# Fitting a helical minibinder to a YbaB/EbfC family protein

The site on this YbaB/EbfC family nucleoid-associated protein from Sciscionella posed a problem of mixed chemistry. Its helices displayed aromatic and aliphatic side chains close beside arginines and acidic residues, so a binder had to cover nonpolar surface while accommodating charges that prefer water. The starting design was a 73-residue minibinder with two helices joined by a loop.

All structures and binding effects described here came from computational prediction, with no laboratory measurement behind them.

Target sequence: MTESWASEEAFRQAQSRIDGIVAEAEQRYERARAAREDLEHRTVSAESTRGEVRVTVAANGTLRDLELGERADRWSRSELSTEILACVRRAYAKLPELAEEVYAERFGAHDAAAEHAVSLLREAFGGQEDAR

Starting binder sequence: SKLEERVRNFVKHFEEKEKELEKLKKKIEEEIKDNPNDPELRAVLEEVEKATDKMRKEFDKMMEKAAKALKKQ

Folding the sequences together gives this model.
């Protein structure tokens, strides 16, 4: 039997569930925006063995800084070019781990979309090791 | 009746929330245009679409109950 007080509570609960569904979707969007914003400001760096070259890249792949130390003066242009590219590849190889850290903070471990995003970064940038 | 008033208020509330989700969906769709390779935006869009479906199911369940109750009055 449907009574006035029962239907009022049922409507309140249904509205609360609907409000919760919308709020969860909005929060998911805001977390995704925050994670992207965090990554845009994060950087990684890599160096040559004796500090001749230091490269800093942003999480979006942008080269942010290139430093050449005094020891680089001993290198030919070809040697310098080769080492700069090696440093860039080593810096890029750090990006999947950085993204994993940021996404874990924002979404927790085991978020499927975050895991997918990290795997795409590994495909694009990972595995670029110079002699370690 | 009080039940009819509750139904009208519930429908209005649902329509407001549906509009909120539609605005969010369009916002995400525009951001995808500017960031086509961002897998998180696509994942969020899918979740918003699932949220819309969930919300419709909650609405339909409640409207079915309300229709039965109105017939008994």
């Amino acid at each position: 039997m449907t009574e006035s007080w029962a239907s009022e509570e049922a409507f309140r609960q249904a509205q609360s569930r609907i409000d919760g569904i919308v709020a969860e979707a909005e929060q998911r969007y805001e977390r995704a925006r925050a994670a992207r914003e965090d990554l845009e400001h994060r950087t990684v760096s890599a160096e040559s063995t004796r500090g001749e070259v230091r490269v800093t890249v942003a999480a979006n792949g942008t080269l942010r800084d290139l430093e050449l130390g005094e020891r680089a003066d001993r290198w030919s242009r070809s040697e310098l070019s080769t080492e700069i590219l090696a440093c860039v590849r080593r810096a890029y190889a750090k990006l999947p781990e950085l993204a994993e850290e940021v996404y874990a903070e924002r979404f927790g471990a085991h978020d499927a979309a975050a895991e997918h995003a990290v795997s795409l970064l590994r495909e694009a940038f990972g595995g670029q090791e110079d002699a370690r | 009746s009080k039940l009819e008033e509750r139904v009208r208020n519930f429908v209005k509330h649902f329509e407001e929330k549906e509009k909120e989700l539609e605005k969010l969906k369009k916002k995400i769709e525009e951001e995808i245009k500017d960031n086509p390779n961002d897998p998180e935006l696509r994942a969020v869009l899918e979740e918003v679409e699932k949220a819309t479906d969930k919300m419709r199911k909650e609405f339909d369940k409640m409207m079915e109950k309300a229709a039965k109750a109105l017939k008994k009055q």

Each step mutated the template, meaning the best binder up to that point, and was judged against it.

## Step 1: Phe10Asp + Glu31Lys + Glu47Gln + Ala51Tyr

On the binder's first helix, Phe10 lay against target Phe11, Ala14, Gln15 and Ile18, and Glu31 hydrogen-bonded to target Tyr29. On the second, Glu47 formed a salt bridge with target Arg28, while Ala51 grazed target Ile21 and Ala25.

The variant was expected to be a much weaker binder and was discarded. It could not be placed reliably on the target, so its contacts were unknown. A carboxylate facing nonpolar surface or a bulky ring replacing alanine may have contributed, but no single mutation could be blamed.

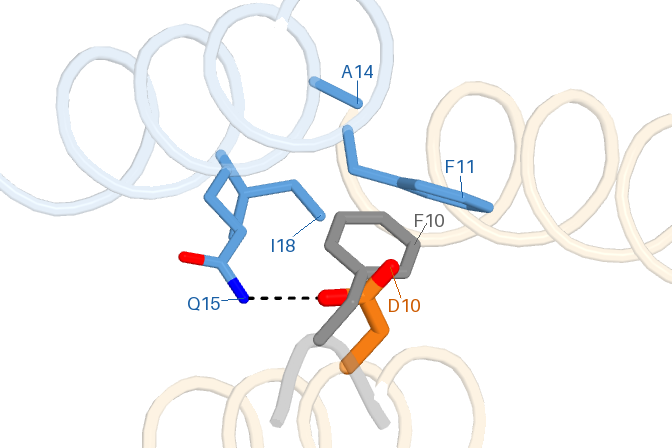
Phe10Asp beside target Phe11, Ala14, Gln15 and Ile18, with the old side chain gray, the new one orange and the target's residues blue. In every panel, a dashed line is a polar contact in that particular model; the discussion ignores those that don't recur across predictions.

## Step 2: Leu3Glu + Glu20Arg + Glu40Lys + Ala43Val

Binder Leu3 touched target Phe11, and Glu20 sat near the like charge of target Glu26. Early in the second helix, Glu40 rested on target Tyr103 and Ala43 brushed target Ala113.

Together the mutations were predicted to be harmless, and the template stayed. Arg20 paired with target Glu26, Lys40 reached target Tyr103 and Ala117, and Val43 covered target Ala113, His116 and Ala117. Glu3 made no lasting contact and binder Leu24 lost target Ala25, so gains and losses may have cancelled.

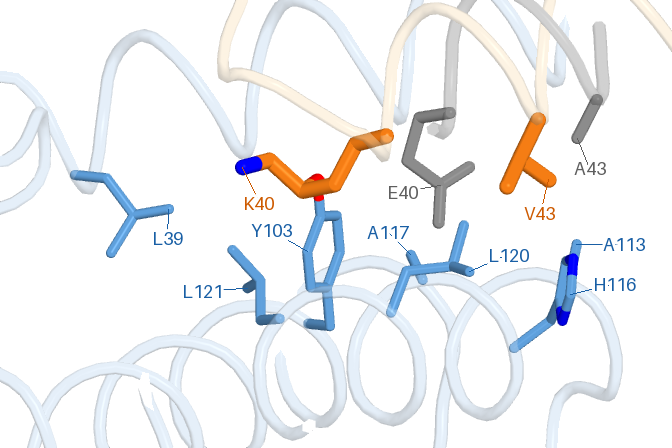
Glu40Lys and Ala43Val near target Tyr103, Ala113, His116 and Ala117.

## Step 3: Ala51Met

Binder Ala51, midway along the second helix, only just reached target Ile21 and Ala25.

The modelled interface was essentially unchanged, and alanine was retained. Met51 packed against both residues and target Glu24. There was evidently room for a flexible chain, though the contacts did not explain why filling it brought no benefit.

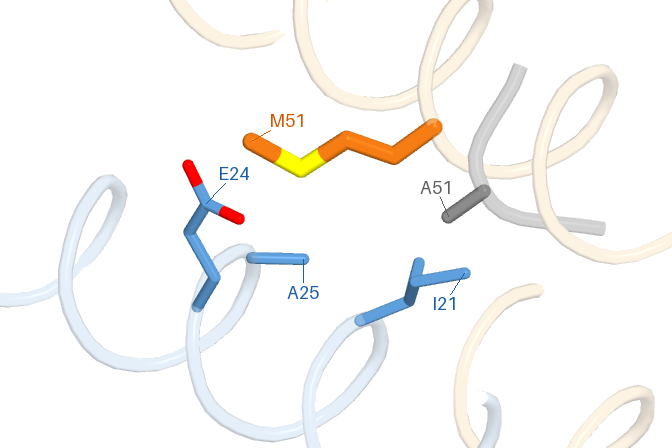
Ala51Met with target Ile21, Glu24 and Ala25.

## Step 4: Phe10Asn

The ring of binder Phe10 spanned target Phe11, Ala14, Gln15 and Ile18.

Replacing it was predicted to be harmless, though the mutation was not adopted. Asn10 kept only target Phe11 and Gln15. Elsewhere, binder Glu40 shifted from target Tyr103 to Phe107, and binder Met62 lost target Ala10. The ring seemed dispensable, so its removal alone was unlikely to explain step 1.

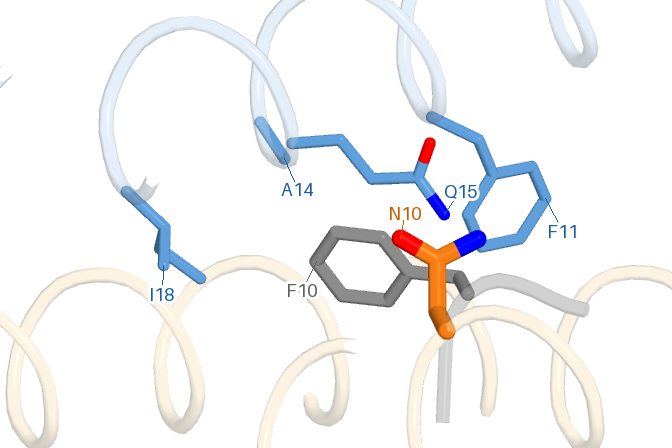
Phe10Asn facing target Phe11, Ala14, Gln15 and Ile18.

## Step 5: His13Arg + Leu24Val + Glu31Tyr + Met62Trp

Binder His13 touched target Gln15 and hydrogen-bonded to target Asp19. Leu24 covered target Ala25, Glu26 and Tyr29, Glu31 hydrogen-bonded to that tyrosine, and Met62 met target Ala10, Phe11 and Ala14.

The modelled interface deteriorated, and the set was dropped. Arg13 formed a salt bridge with target Asp19, Tyr31 lay on target Tyr29 and Arg33, and Trp62 exchanged target Phe11 for Trp5. However, Val24 held only target Tyr29, the hydrogen bond at position 31 disappeared, and binder Arg6 lost its pairing with target Glu8. Poorer coverage around the tyrosine was one possible cause.

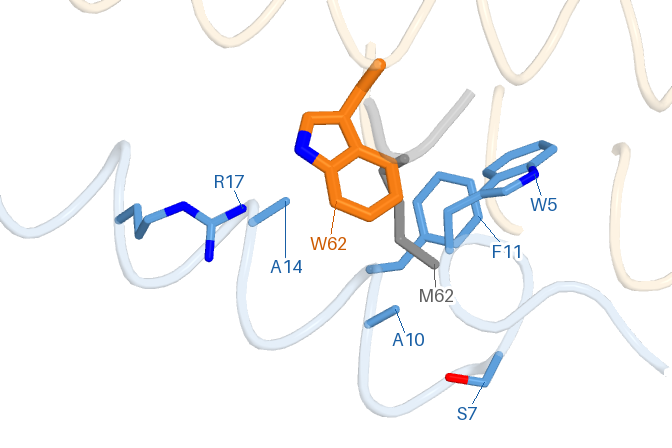
Met62Trp among target Trp5, Ala10, Phe11 and Ala14.

## Step 6: Ala69Glu

Ala69, near the binder's C-terminus, had no persistent contact with the target.

Predicted binding stayed about level, leaving the template as it was. Glu69 merely skimmed target Glu3, and the position was probably too peripheral for its charge to matter.

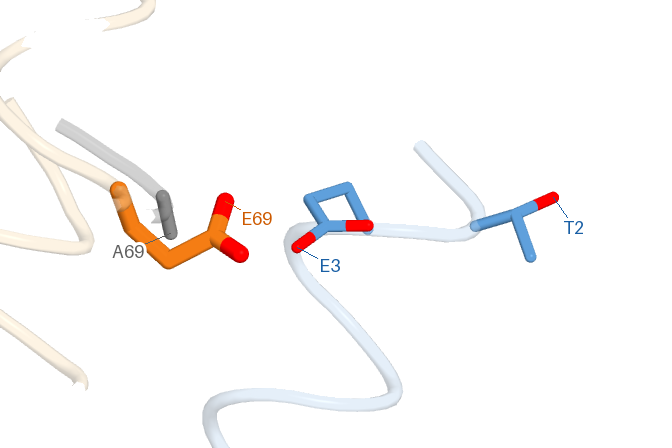
Ala69Glu near target Thr2 and Glu3.

## Step 7: Met62Tyr

Binder Met62, late in the second helix, rested on target Ala10, Phe11 and Ala14.

The variant was expected to bind about as well as the template and did not replace it. Tyr62 contacted target Trp5, Phe11 and Ala14. Binder Asn9 gained target Phe11 while binder Leu3 and Val7 lost it, suggesting that packing was redistributed without a net gain.

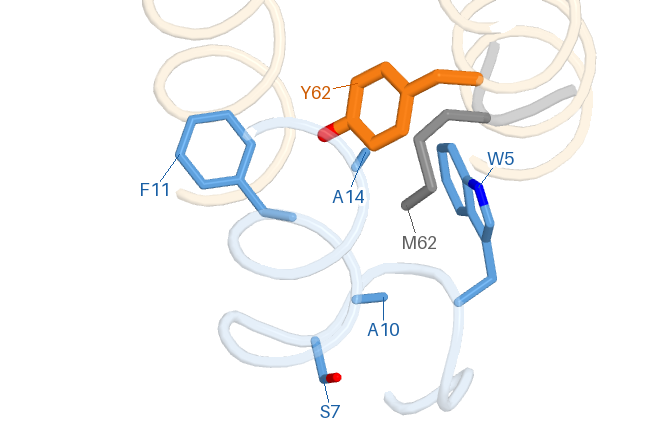
Met62Tyr alongside target Trp5, Ala10, Phe11 and Ala14.

## Step 8: Arg6His + Glu20Arg + Leu21Trp + Glu47Asp

Binder Arg6 hydrogen-bonded to target Ser4, lay on target Phe11 and paired with target Glu8. Glu20 faced target Glu26, Leu21 touched target Val22, and Glu47 paired with target Arg28.

This combination was predicted to be harmful and was set aside. His6 kept its packing but lost the polar bonds, while Arg20 and Asp47 formed salt bridges with target Glu26 and Arg28, respectively. Trp21 spread over target Val22 and Ala25, as binder Lys17 lost target Ile18 and Val22 and binder Leu24 lost Ala25. The large indole may have displaced its neighbors, although it was not tested alone.

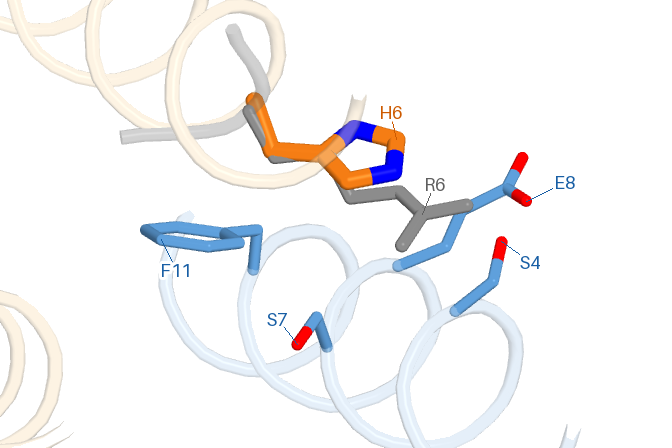
Arg6His next to target Ser4, Ser7, Glu8 and Phe11.

## Step 9: Glu40Met

Binder Glu40, just after the loop, packed against target Tyr103.

The mutant was expected to be a stronger binder and became the template. Met40 reached target Ala32, Tyr103, Phe107, Ala113, Ala114 and Ala117, a pocket of two aromatic rings and several methyl groups. A flexible, uncharged chain could probably fill this space without the cost of stripping water from a carboxylate.

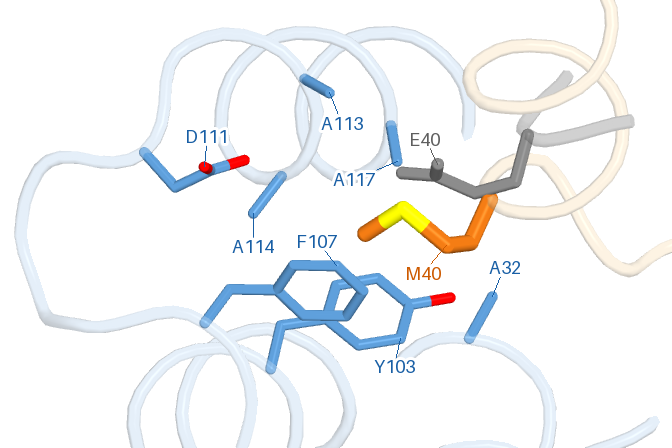
Glu40Met with target Ala32, Tyr103, Phe107, Ala113, Ala114 and Ala117.

## Step 10: Arg6Gln + Leu21Ala + Leu24Trp + Met62Leu

Binder Arg6 bonded to target Ser4, Ser7 and Glu8. Leu21 rested on target Val22, Leu24 on target Ala25, Glu26 and Tyr29, and Met62 on target Ala10, Phe11 and Ala14.

Here the modelled interface deteriorated, so the Met40 template stood. Gln6 retained a hydrogen bond to target Ser7 but no salt bridge. Ala21 scarcely reached target Val22, Trp24 lost target Ala25, and Leu62 lost target Ala14. Reshaping both central leucines may have spoiled the fit despite a few new contacts elsewhere.

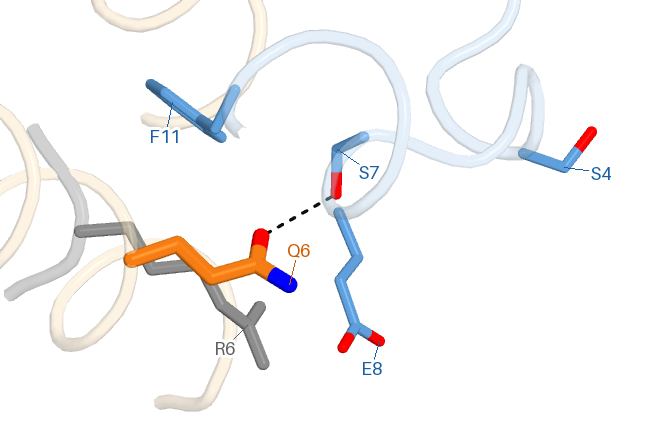
Arg6Gln beside target Ser4, Ser7, Glu8 and Phe11.

## Step 11: Ala43Ile + Glu58Ser + Met62Tyr + Ala69Glu

Along the binder's second helix, Ala43 grazed target Ala113, while Glu58 touched target Ile18 and paired with target Arg17. Met62 covered target Ala10, Phe11 and Ala14, and Ala69 had no regular partner.

The modelled interface improved, and all four mutations were carried forward. Ile43 packed on target Ala113, His116 and Ala117, extending the nonpolar contact beside binder Met40. Ser58 gave up the salt bridge, Tyr62 lay on target Phe11 and Ala14, and Glu69 remained free. The last two mutations had been neutral individually on the earlier template, which made Ile43 a plausible contributor. Its effect was not separated from the others, however, and valine had made the same contacts in the neutral step 2.

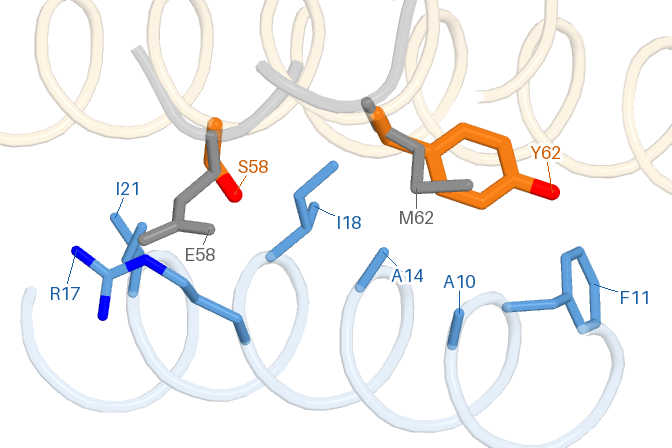
Met62Tyr and Glu58Ser opposite target Phe11, Ala14, Arg17 and Ile18.

## Step 12: Glu20Phe + Leu21Gln + Leu24Ala + Leu41Gly

Binder Glu20 sat near target Glu26, Leu21 touched target Val22, and Leu24 covered target Ala25, Glu26 and Tyr29. Leu41 made glancing contact with target Arg36.

The result was expected to be a weaker binder and was not kept. Phe20 and Gln21 both met target Val22, and binder Lys17 gained a salt bridge with target Asp19, but Ala24 and Gly41 had no stable contacts. Lost leucine packing could account for the decline, as could glycine's tendency to loosen a helix.

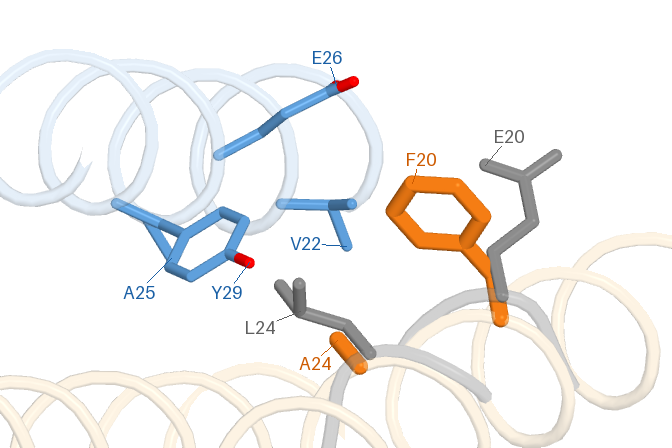
Glu20Phe and Leu24Ala across from target Val22, Ala25, Glu26 and Tyr29.

## Step 13: Glu20Tyr + Leu21Val + Lys27Glu + Ala51Gln

Binder Glu20 faced target Glu26, with Leu21 on target Val22 and Lys27 on target Tyr29. Ala51 lightly touched target Ile21 and Ala25.

These mutations were predicted to be harmless but did not advance the template. Tyr20 hydrogen-bonded to target Glu26, Val21 and Glu27 kept their predecessors' partners, and Gln51 packed more fully. Binder Glu31 lost its packing on target Tyr29 and binder Asp38 its salt bridge with target Arg36, perhaps offsetting the gains.

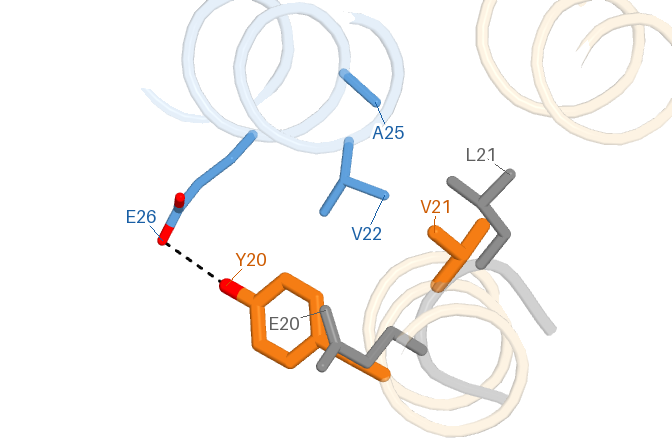
Glu20Tyr and Leu21Val near target Val22, Ala25 and Glu26.

## Step 14: Met40Ile + Ile43Phe + Glu47Gln + Lys65Val

Binder Met40 occupied the pocket at target Tyr103 and Phe107, with Ile43 nearby on target Ala113, His116 and Ala117. Glu47 paired with target Arg28, and Lys65 had no steady partner.

The set was predicted to be harmful and was rejected. Ile40 lost target Tyr103 and Ala114 while gaining Arg36 and Ala113. Phe43 added target Leu120, Gln47 reduced its salt bridge to a hydrogen bond, and Val65 remained uninvolved. Branching next to the backbone might have kept isoleucine from filling the pocket, though the other mutations could share the blame.

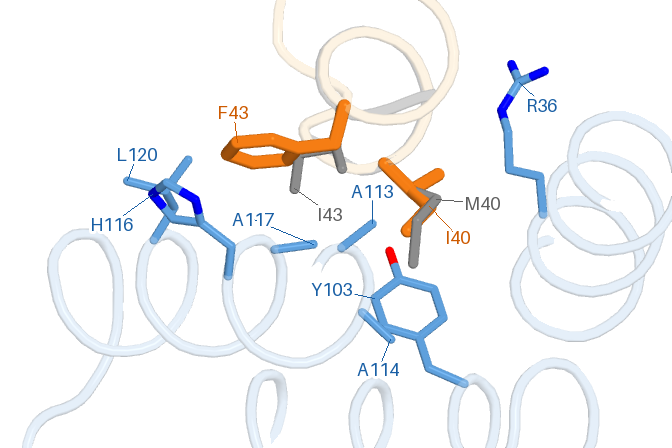
Met40Ile and Ile43Phe with target Arg36, Tyr103, Ala113, His116, Ala117 and Leu120.

## Step 15: Ser58Ala

Binder Ser58 lay at the very edge of contact with target Arg17 and Ile18.

The modelled interface neither improved nor deteriorated, and serine stayed. Ala58 made the same faint contacts, suggesting that the hydroxyl contributed little.

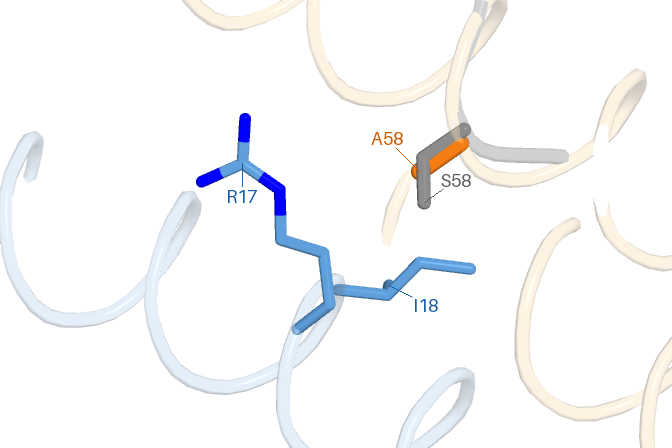
Ser58Ala beside target Arg17 and Ile18.

## Step 16: Met40Glu

Binder Met40 packed among target Ala32, Tyr103, Phe107, Ala114 and Ala117.

Restoring the original glutamate was predicted to be severely harmful, so methionine remained. Glu40 hydrogen-bonded to target Tyr103 and touched target Ala32 and Arg36, but lost Phe107, Ala114 and Ala117. One hydrogen bond apparently could not replace the nonpolar packing. This single reversal confirmed the preference modelled in step 9.

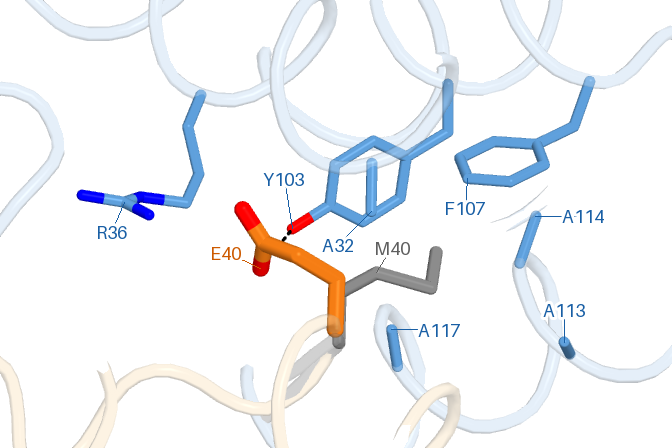
Met40Glu among target Ala32, Arg36, Tyr103, Phe107, Ala114 and Ala117.

## Step 17: Arg6Tyr + Glu20Trp + Lys54Glu + Ser58Trp

Binder Arg6 paired with target Glu8 and touched target Phe11, while Glu20 faced target Glu26. Lys54 lay on target Ile21 near the like charge of target Arg17, which Ser58 grazed.

Expected binding was much the same, and the template was retained. Tyr6 packed on target Ser7, Glu8 and Phe11, Trp20 hydrogen-bonded to target Glu26, Glu54 kept target Ile21, and Trp58 rested on target Arg17. Two like-charge pairs and one salt bridge vanished without net effect, perhaps because water screened these charges.

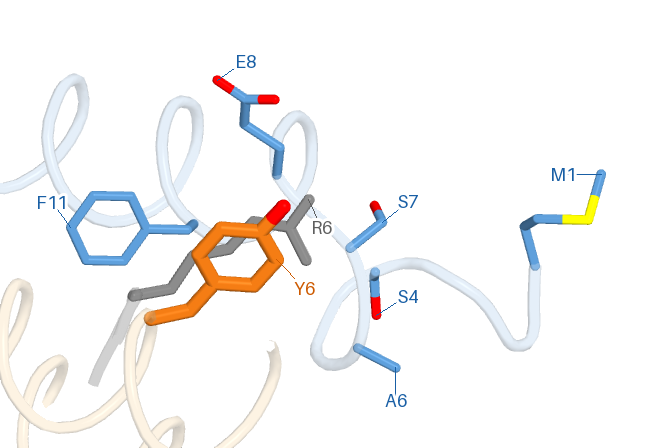
Arg6Tyr near target Ser7, Glu8 and Phe11.

## Step 18: Met40Leu

The side chain of binder Met40 contacted target Ala32, Tyr103, Phe107, Ala114 and Ala117.

Leucine was predicted to be harmless, with no advantage to warrant keeping it. It preserved all those contacts except target Ala114. The pocket therefore seemed to need a suitably shaped nonpolar chain reaching both rings, with no special requirement for sulfur.

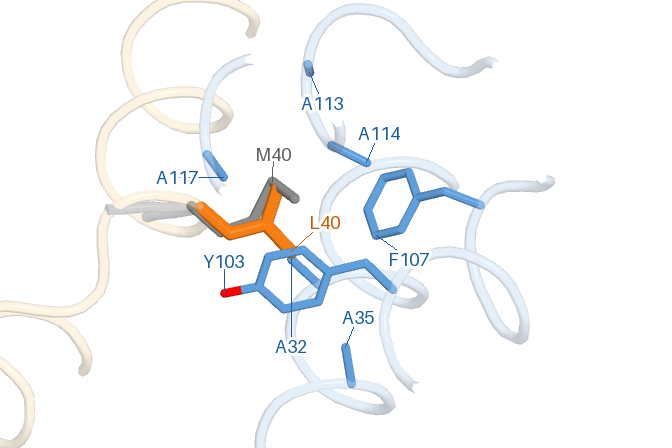
Met40Leu with target Ala32, Tyr103, Phe107, Ala114 and Ala117.

## Step 19: Met55Glu

Binder Met55, on the second helix, lay across target Ile18 and Ile21.

The modelled interface held about steady, and the mutation was not taken up. Glu55 kept both contacts and added a salt bridge with target Arg17, while binder Arg6 and Asp38 lost theirs. Its methylene groups could presumably cover the isoleucines while its charge found a partner, something glutamate had not achieved at position 40.

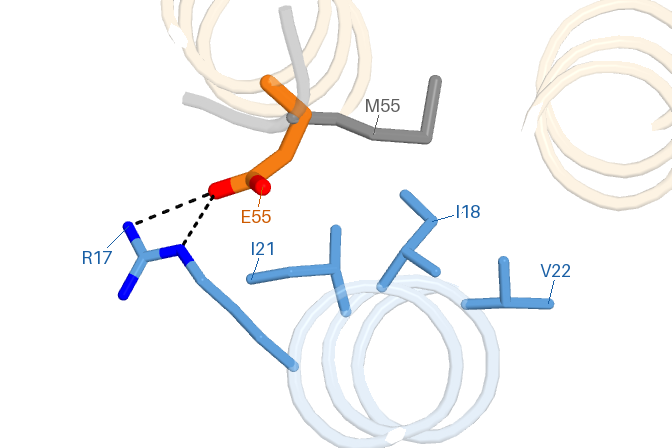
Met55Glu beside target Arg17, Ile18, Ile21 and Val22.

## The resulting design

The best design was the template from step 11, carrying Glu40Met + Ala43Ile + Glu58Ser + Met62Tyr + Ala69Glu. It was expected to be a much stronger binder than the starting design, and its interface was modelled with confidence.

Final binder sequence: SKLEERVRNFVKHFEEKEKELEKLKKKIEEEIKDNPNDPMLRIVLEEVEKATDKMRKSFDKYMEKAAKELKKQ

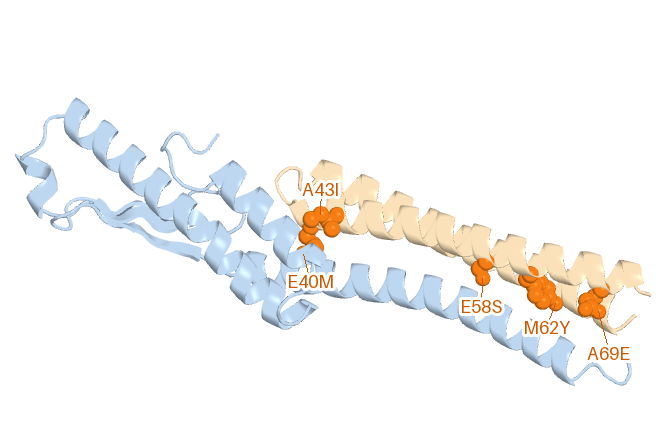
The whole final complex, with the target pale blue, the binder pale orange and the side chains that differ from the start as orange spheres.

## What this target wants from a binder

The predictions most clearly favored methionine or leucine at binder position 40, filling the pocket of target Ala32, Tyr103, Phe107 and Ala117. Glutamate there was strongly disfavored, and isoleucine appeared only in a set predicted to be harmful. Binder Pro39 and Ile43 extended this patch over target Ala113, His116, Leu120 and Leu121, although the benefit of Ile43 was never isolated.

Along the target's long N-terminal helix, the predictions favored keeping medium-sized aliphatic residues at binder positions 21 and 24, against target Val22, Ala25 and Tyr29. Every set that replaced Leu24 was expected to bind more weakly, always with other mutations present. Binder Glu47 kept an acidic partner for target Arg28, and both sets that neutralized it fared worse in the models, with the same caveat.

Binder positions 10, 51, 55, 58, 62 and 69 each tolerated a single substitution, and added salt bridges or relief of like charges brought no clear predicted gain. Overall, the models favored filling the nonpolar pocket, keeping charge out of it, and avoiding drastic size changes at the central leucines.